Q: Which surface of the target does this nanobody cover? The target is the flagellar secretion chaperone FliS from Borreliaceae.

Target: MIAKENIYKQTQINTSNPLSILIMLYDKAIQDLKVAKELIQDGNWQNGIKANEKIFHAQEIITELMSTLNFEQGGNISTNLLSIYSFLNKELENVLLKKEIHKIDNVIKQLQILNLAWKKLGKKENNITHNKLGINIVS

Starting nanobody: EVQLVESGGGLVQPGRSLTLSCAASGFTVSSYLMGWYRQAPGKQRELVAAIVGRIIKRADSVKGRFTISRDNAKNSIYLQMNSLRPEDTALYYCAAQELGEFEPYWGQGTQVTVSS

The two are predicted to dock like this:
């Protein structure tokens, strides 16, 4: 376990914790969507534009999460995460295009569930659990 | 019901090209995570390439040589395989995964054999 964490540090020069970067991306996407939800509830057109910008930014973060998936080591877990991320981005597209505002809460909930799972796995089963979840944040 | 029919496999010499096709029915390919997998004898099935929305993922071993594409009008996906090598010899499967679901649908596979 300790030796596997050292391997990650050796292969990812100048990064302190790949899992902490992942968690930060999740937190940022969740915050963007919470802000978008508040802006939509205000109801004016200017806040509607700002809400769309926040939703677009959350979609870009989710797309970045897709780009970091390692299919060589992750197997079915990586394809399942790609499927989930793609679903979440499609749901946000429906918010933008079809005004299905209620879907924002569901996307936030799913991101929160995944973020908590990452936080728990980082505390206990570091490198082995990262490989099972299909995440490879090493350079 | 969902059906996936692969075609285009065969015996080819190293360095040559093949195009695999997968015709889908029972769903719209643009709405699913579509992929090509392969299984060589004695090895586990591995992802070769996947396409979902505008995102394309490819295995490192095939980058620069294989290209996945989607034709919505024909409800099909393709795998263009260039610069084929003996290690590309495998049974190639089309797979379709509904977004947010984990269990993919599989085709029957098409054999690709690369030998001199």
């Amino acid at each position: 376990m300790i030796a596997k964490e050292n391997i990650y540090k050796q292969t990812q020069i100048n990064t302190s914790n790949p899992l902490s970067i992942l968690i930060m991306l999740y937190d940022k996407a969740i915050q963007d969507l919470k802000v978008a939800k508040e802006l939509i509830q205000d109801g004016n057109w200017q806040n509607g534009i700002k809400a769309n910008e926040k939703i677009f930014h959350a979609q870009e973060i989710i797309t970045e999460l897709m780009s970091t998936l390692n299919f060589e080591q992750g197997g079915n877990i990586s394809t399942n995460l790609l499927s989930i991320y793609s679903f979440l981005n499609k749901e946000l597209e429906n918010v933008l295009l079809k005004k299905e505002i209620h879907k924002i809460d569901n996307v936030i909930k799913q991101l929160q569930i995944l973020n908590l799972a990452w936080k728990k796995l980082g505390k206990k089963e570091n490198n082995i659990t990262h490989n099972k979840l299909g995440i490879n944040i090493v350079s | 019901e969902v059906q996936l029919v692969e075609s285009g496999g065969g015996l080819v010499q190293p360095g040559r090209s093949l195009t695999l096709s997968c015709a889908a029915s029972g769903f719209t390919v643009s709405s699913y995570l579509m992929g090509w997998y392969r299984q060589a004898p004695g090895k586990q099935r591995e992802l070769v390439a996947a396409i979902v929305g505008r995102i394309i993922k490819r295995a490192d071993s095939v980058k620069g040589r294989f290209t996945i594409s989607r034709d919505n009008a024909k409800n099909s996906i393709y795998l263009q395989m260039n610069s084929l090598r003996p290690e590309d010899t495998a049974l190639y499967y089309c797979a379709a995964q509904e977004l947010g679901e984990f269990e993919p649908y599989w085709g029957q596979g098409t054999q690709v054999t690369v030998s001199s």

A: It covers two helical stretches of FliS, T63 to T68 and T79 to K90, and the loop between them, which carries F71 and E72. Numbering is sequential along each chain and follows no antibody scheme. All structures and outcomes here are a model's predictions, plausible but unconfirmed by measurement.

Q: The first trial is A50L, in the binder's CDR2. What would you expect it to do to binding?

A: Probably strengthen it. A50 has no steady contact with the target, whereas leucine reaches target F71, and covering that aromatic ring is the likely benefit. Elsewhere, binder L33 gains contact with target T79, and binder V52 loses target S86. A50L is carried forward.

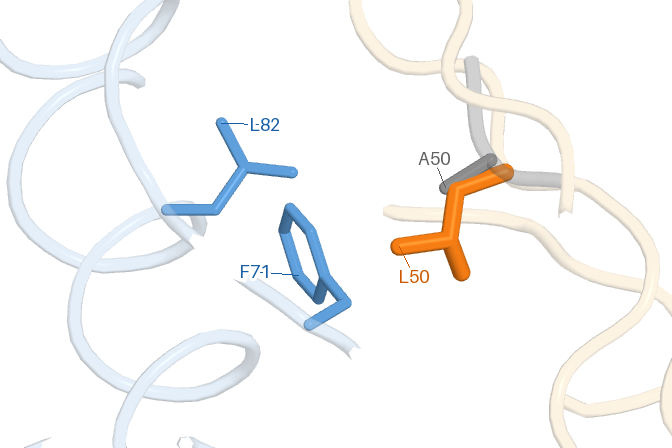
A50L beside target F71 and L82, with the old side chain gray, the new one orange and target residues blue. Only one of the repeated predictions is pictured each time, with dashes for its possible hydrogen bonds; some don't hold up in repeat predictions, and the text doesn't count them.

Q: Does adding V52N, also in CDR2, make the binder hold on more tightly?

A: Seemingly not; its predicted grip loosens sharply. V52 rests against target L82, and with asparagine the model cannot place the binder reliably. A polar amide is presumably a poor partner for that leucine, so valine stays.

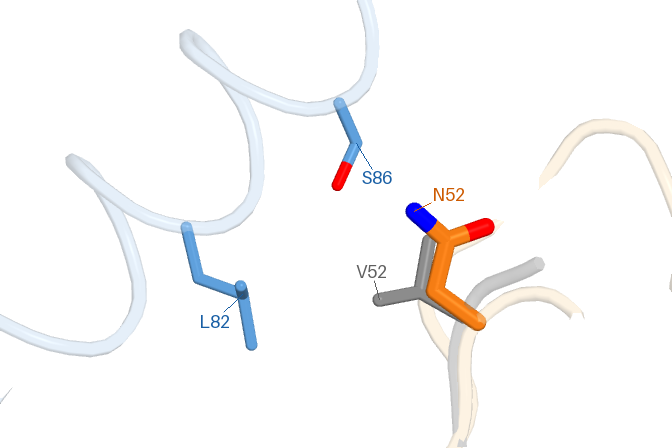
V52N overlaid on the earlier design's pose, with target L82 and S86.

Q: True or false: K57R, in CDR2, would cost the binder some binding.

A: False; predicted binding is retained. K57 hydrogen-bonds to the backbone of target S67 and lies against target F71. Arginine keeps the F71 contact but drops the bond, while binder L50 picks up target L82. With no net advantage, lysine stays.

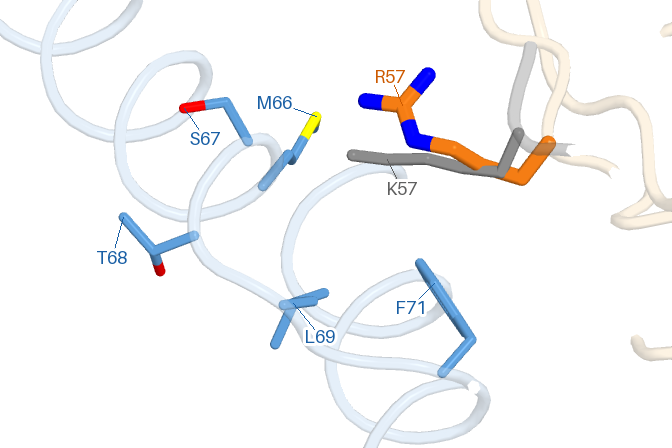
K57R with target S67, L69 and F71.

Q: What should L50T do, compared with the best design so far?

A: Probably weaken binding greatly. Binder L50 leans on target F71, and the threonine variant finds no dependable position. Threonine is shorter and partly polar, so it probably cannot cover the ring as leucine does.

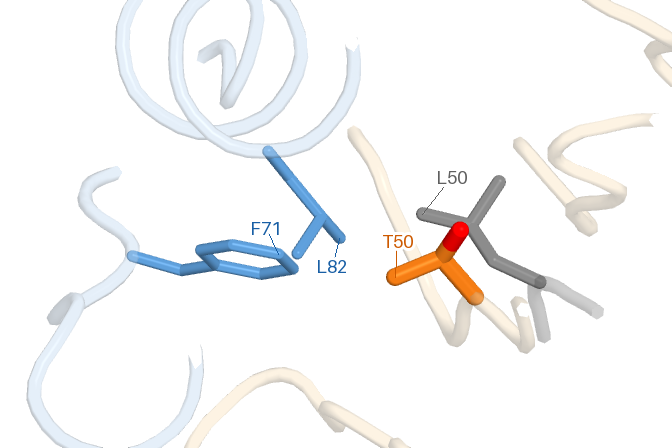
L50T with target F71 and L82.

Q: Does the V52I variant grip the target more firmly?

A: Apparently not; its modelled grip loosens. Both side chains touch target L82, so the contacts do not explain the loss. The space may simply suit valine better than a residue one carbon larger.

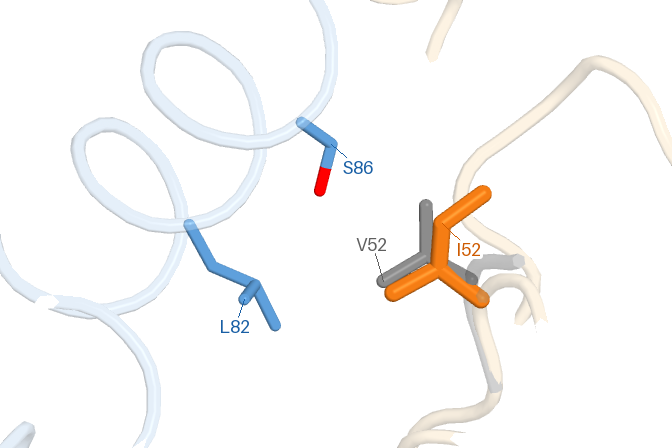
V52I with target L82 and S86.

Q: True or false: L99F, in CDR3, would weaken binding.

A: False; it is predicted to gain binding. Phenylalanine meets the same target residues as leucine, S86 and F87, but its broad ring may fit better against the aromatic F87. The gain comes even though binder L33 loses target T79 and binder Q97 loses its hydrogen bond to target N80. The best design so far becomes A50L/L99F.

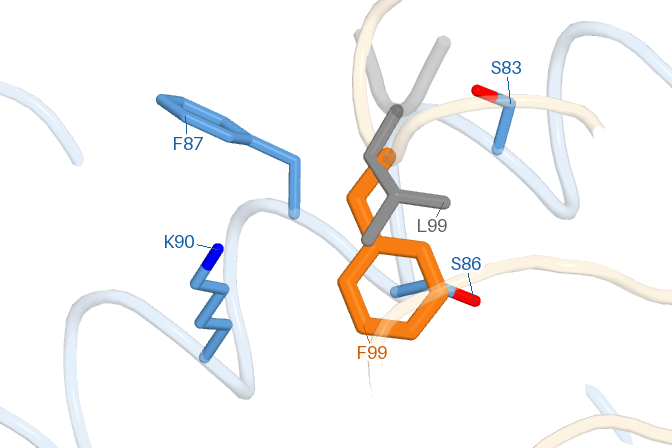
L99F with target S86, F87 and K90.

Q: What would you expect from K57L on that design?

A: Probably much weaker binding. Here K57 hydrogen-bonds to the backbone of target S67 and L69 and lies along S67 and F71. With leucine, the binder's placement becomes uncertain. Arginine manages without the backbone bond, so leucine's shorter, branched shape may be the trouble.

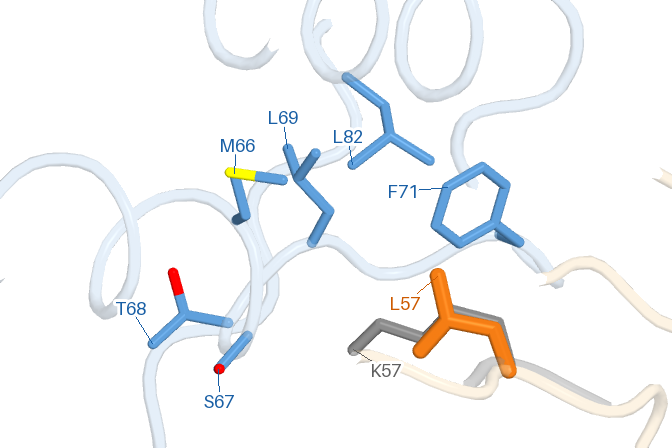
K57L overlaid on the earlier design's pose, with target S67, L69 and F71.

Q: Does F102Y, in CDR3, give a tighter hold?

A: Seemingly not; the predicted hold is looser. F102 sits against target N80 and I84, and tyrosine keeps both while also reaching target V138. Its hydroxyl may be awkward to bury there, so an added contact need not be an improvement.

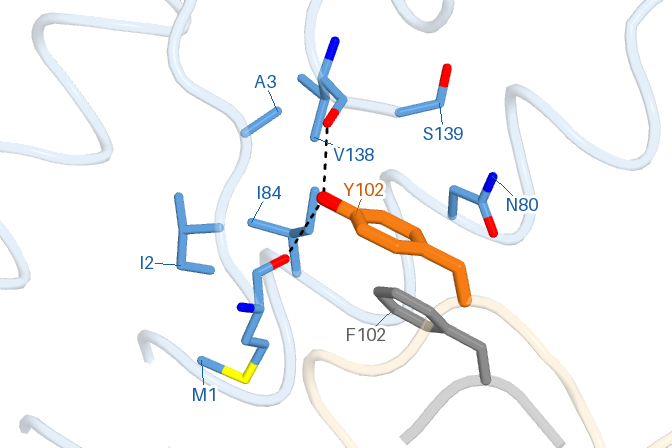
F102Y with target N80, I84 and V138.

Q: True or false: R54N, in CDR2, would cost some binding.

A: True, and the predicted loss is large. R54 only grazes target T63, yet with asparagine the model settles on no convincing complex. So faint a contact does not explain the result.

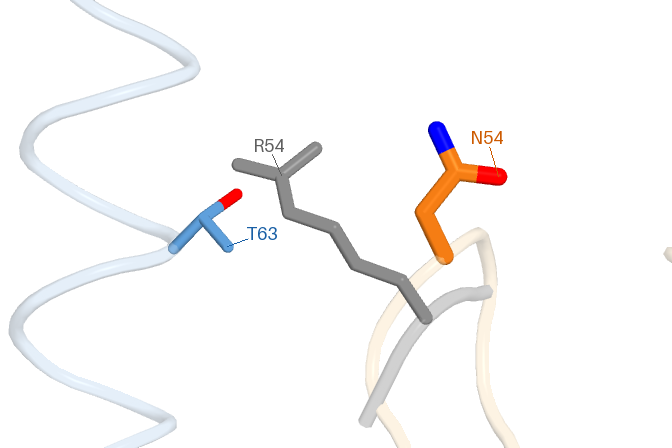
R54N with target T63.

Q: What would L33K, in CDR1, do to the strength of binding?

A: Probably reduce it severely. L33 nestles against target L82 and S83, and the lysine variant has no reliable bound position. A likely reason is the cost of burying a charge beside the nonpolar L82.

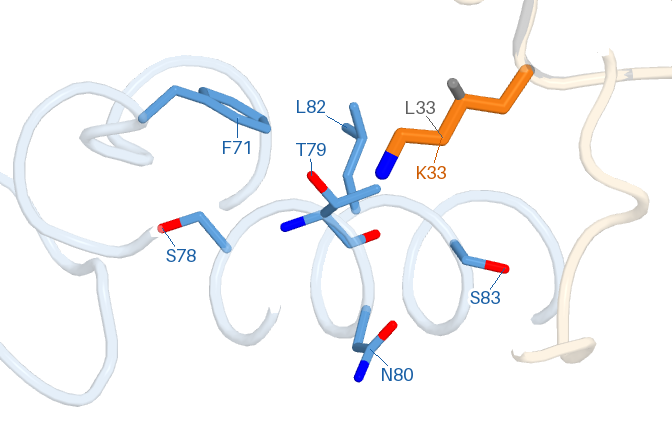
L33K overlaid on the earlier design's pose, with target T79, L82 and S83.

Q: Does the K57W variant hold on more tightly?

A: Seemingly not; its computed grip stays similar. Tryptophan gives up lysine's bonds to the target backbone and lies against target F71 and E72. Neither those bonds nor the positive charge looks essential, then. Lysine, arginine and tryptophan all reach farther than leucine and all touch F71, which may be what matters. K57 is kept.

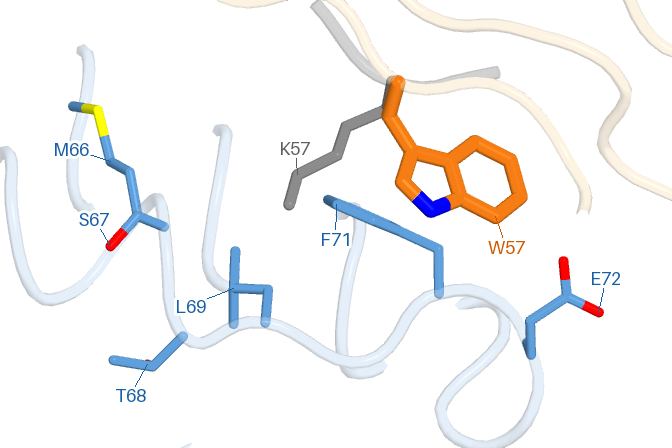
K57W with target S67, L69, F71 and E72.

Q: True or false: I55V, in CDR2, would give up some binding.

A: True, binding is predicted to drop. I55 spans target T63, M66 and S67, while valine reaches only M66. Removing one carbon appears to leave part of that helix uncovered, so isoleucine stays.

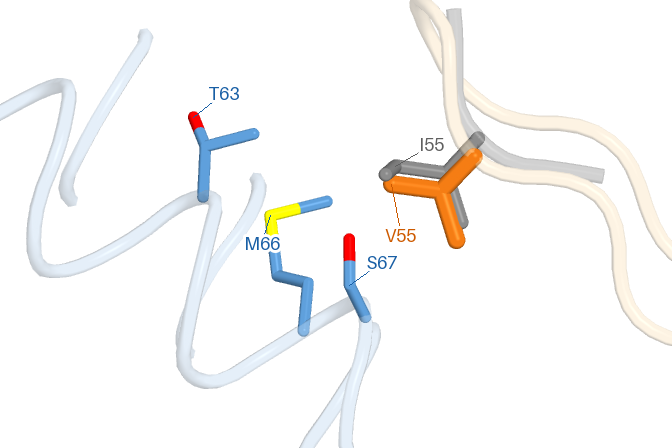
I55V with target T63, M66 and S67.

Q: What would you expect F99Y to do to binding, if anything?

A: Probably nothing. Either ring lies against target S86 and F87. The hydroxyl seems to be tolerated here, unlike at binder position 102, but it brings no advantage and F99 remains.

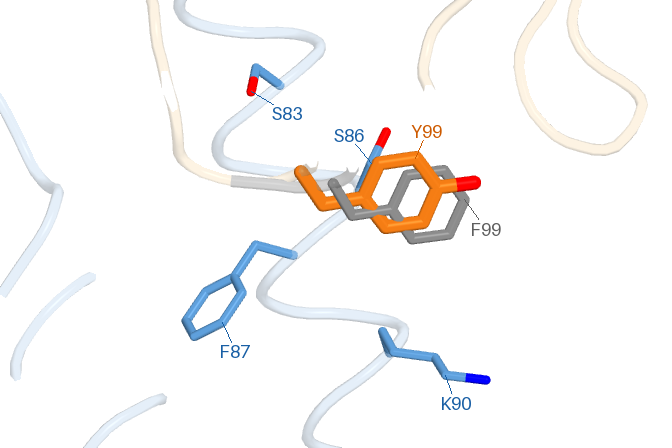
F99Y with target S86, F87 and K90.

Q: Does F102I tighten the binder's grip?

A: Apparently not; the predicted grip is far looser. Where phenylalanine presses on target N80 and I84, isoleucine just brushes N80. Together with the tyrosine trial, this suggests a site that favors a full ring with no polar tip.

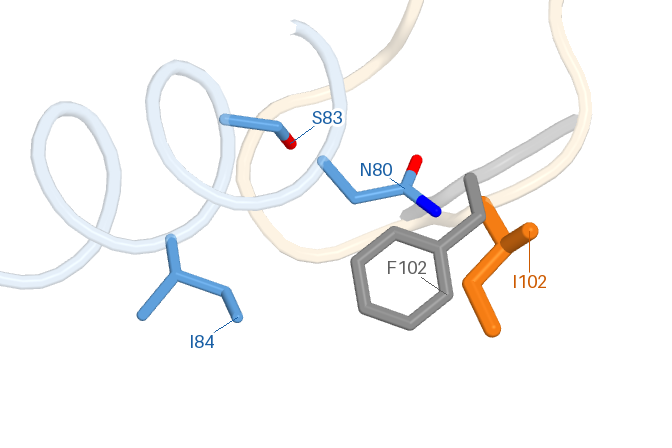
F102I with target N80, S83 and I84.

Q: True or false: L50Y would cost the binder some of its binding.

A: True, much of it is predicted to go. Leucine fits against target F71, but with tyrosine the model cannot say where the binder sits. The ring is perhaps too bulky, while alanine and threonine seem too short. L50 stays.

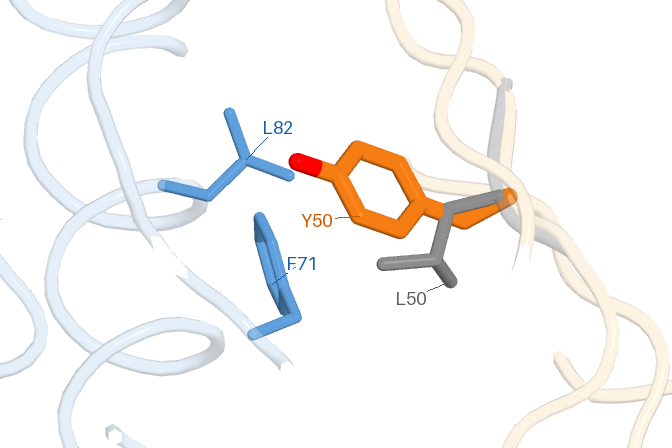
L50Y overlaid on the earlier design's pose, with target F71 and L82.

Q: What do you expect of Q97I, in CDR3?

A: Probably much stronger binding. In the best design so far, Q97 only skims target T79, N80 and S83. Isoleucine likewise skims T79 and S83, and binder L33 loses its contact with S83, so the contacts do not account for the gain. Isoleucine might steady the loop, or spare the burial of an amide that no longer bonds to the target. This substitution is carried forward.

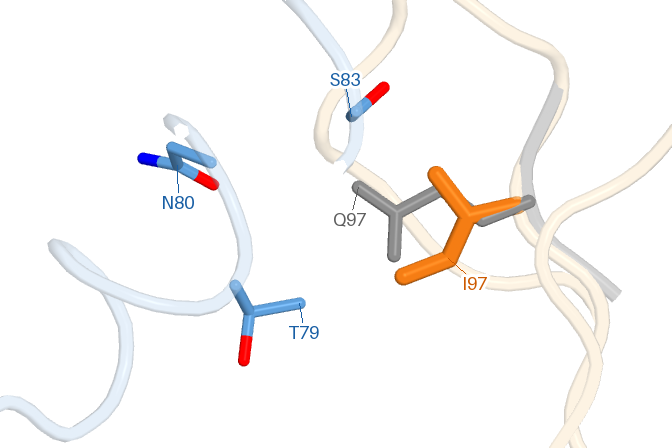
Q97I with target T79, N80 and S83.

Q: Does adding A59K, in CDR2, make it hold on more tightly?

A: Seemingly not; the predicted grip stays similar. Alanine and lysine both make only glancing contact with target E72. Despite their opposite charges, lysine and that glutamate form no salt bridge, and alanine stays.

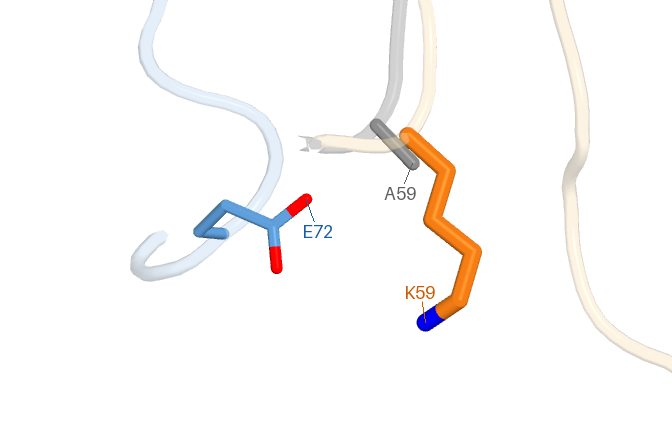
A59K with target E72.

Q: True or false: A59R would lose some binding.

A: False; binding is expected to stay about the same. Arginine goes beyond alanine's light touch, lying against target E72 and forming a salt bridge with it. The pairing may only repay the cost of shedding water and fixing a flexible side chain. A59 is kept.

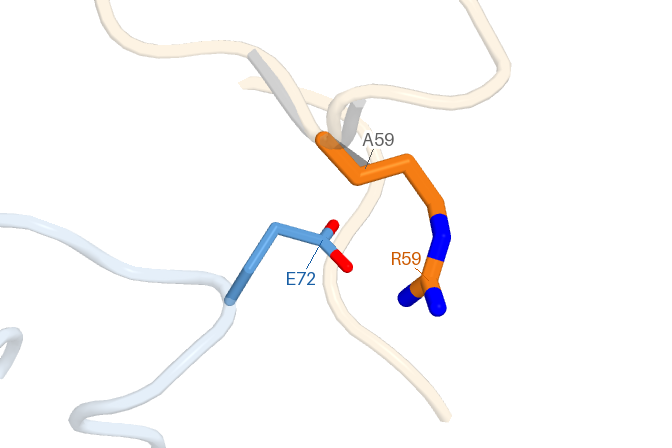
A59R with target E72, the old binder overlaid on the new pose.

Q: Which design comes out best overall?

A: A50L/Q97I/L99F, which is predicted to bind far better than the start and has a confidently modelled interface.

Its sequence: EVQLVESGGGLVQPGRSLTLSCAASGFTVSSYLMGWYRQAPGKQRELVALIVGRIIKRADSVKGRFTISRDNAKNSIYLQMNSLRPEDTALYYCAAIEFGEFEPYWGQGTQVTVSS

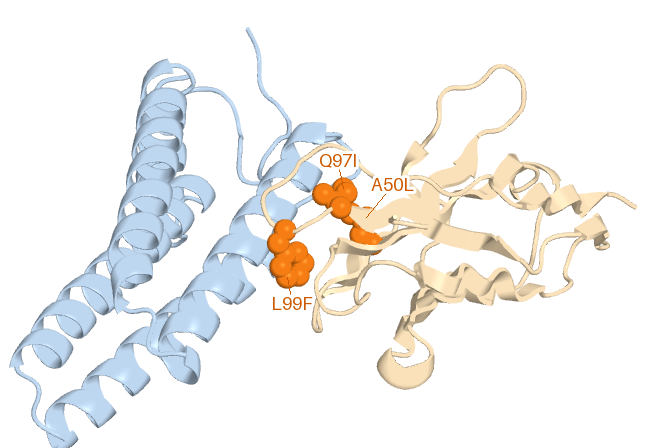
The whole final complex, with the target pale blue, the binder pale orange and the A50L/Q97I/L99F side chains as orange spheres.

Q: What does this target want from a binder?

A: The predictions favor well-sized nonpolar side chains over its hydrophobic residues. Binder L47 and L50 cover target F71, binder L33 and V52 cover target L82, and binder I55 covers target M66 and S67. Binder position 57 does best with a far-reaching side chain that meets target F71.

In CDR3, they favor isoleucine over glutamine at 97, an aromatic ring at 99 against target S86 and F87, and phenylalanine at 102 against target N80 and I84. The backbone of binder E98, G100 and E101 hydrogen-bonds to target S83, though no trial tests those positions.

They argue against polar or charged replacements at binder positions 33, 50 and 52, extra bulk at 50 and 52, and shorter side chains at 55, 57 and 102. Binder R54 is worth keeping despite its faint contact, while a positive charge at 59, facing target E72, brings no predicted gain.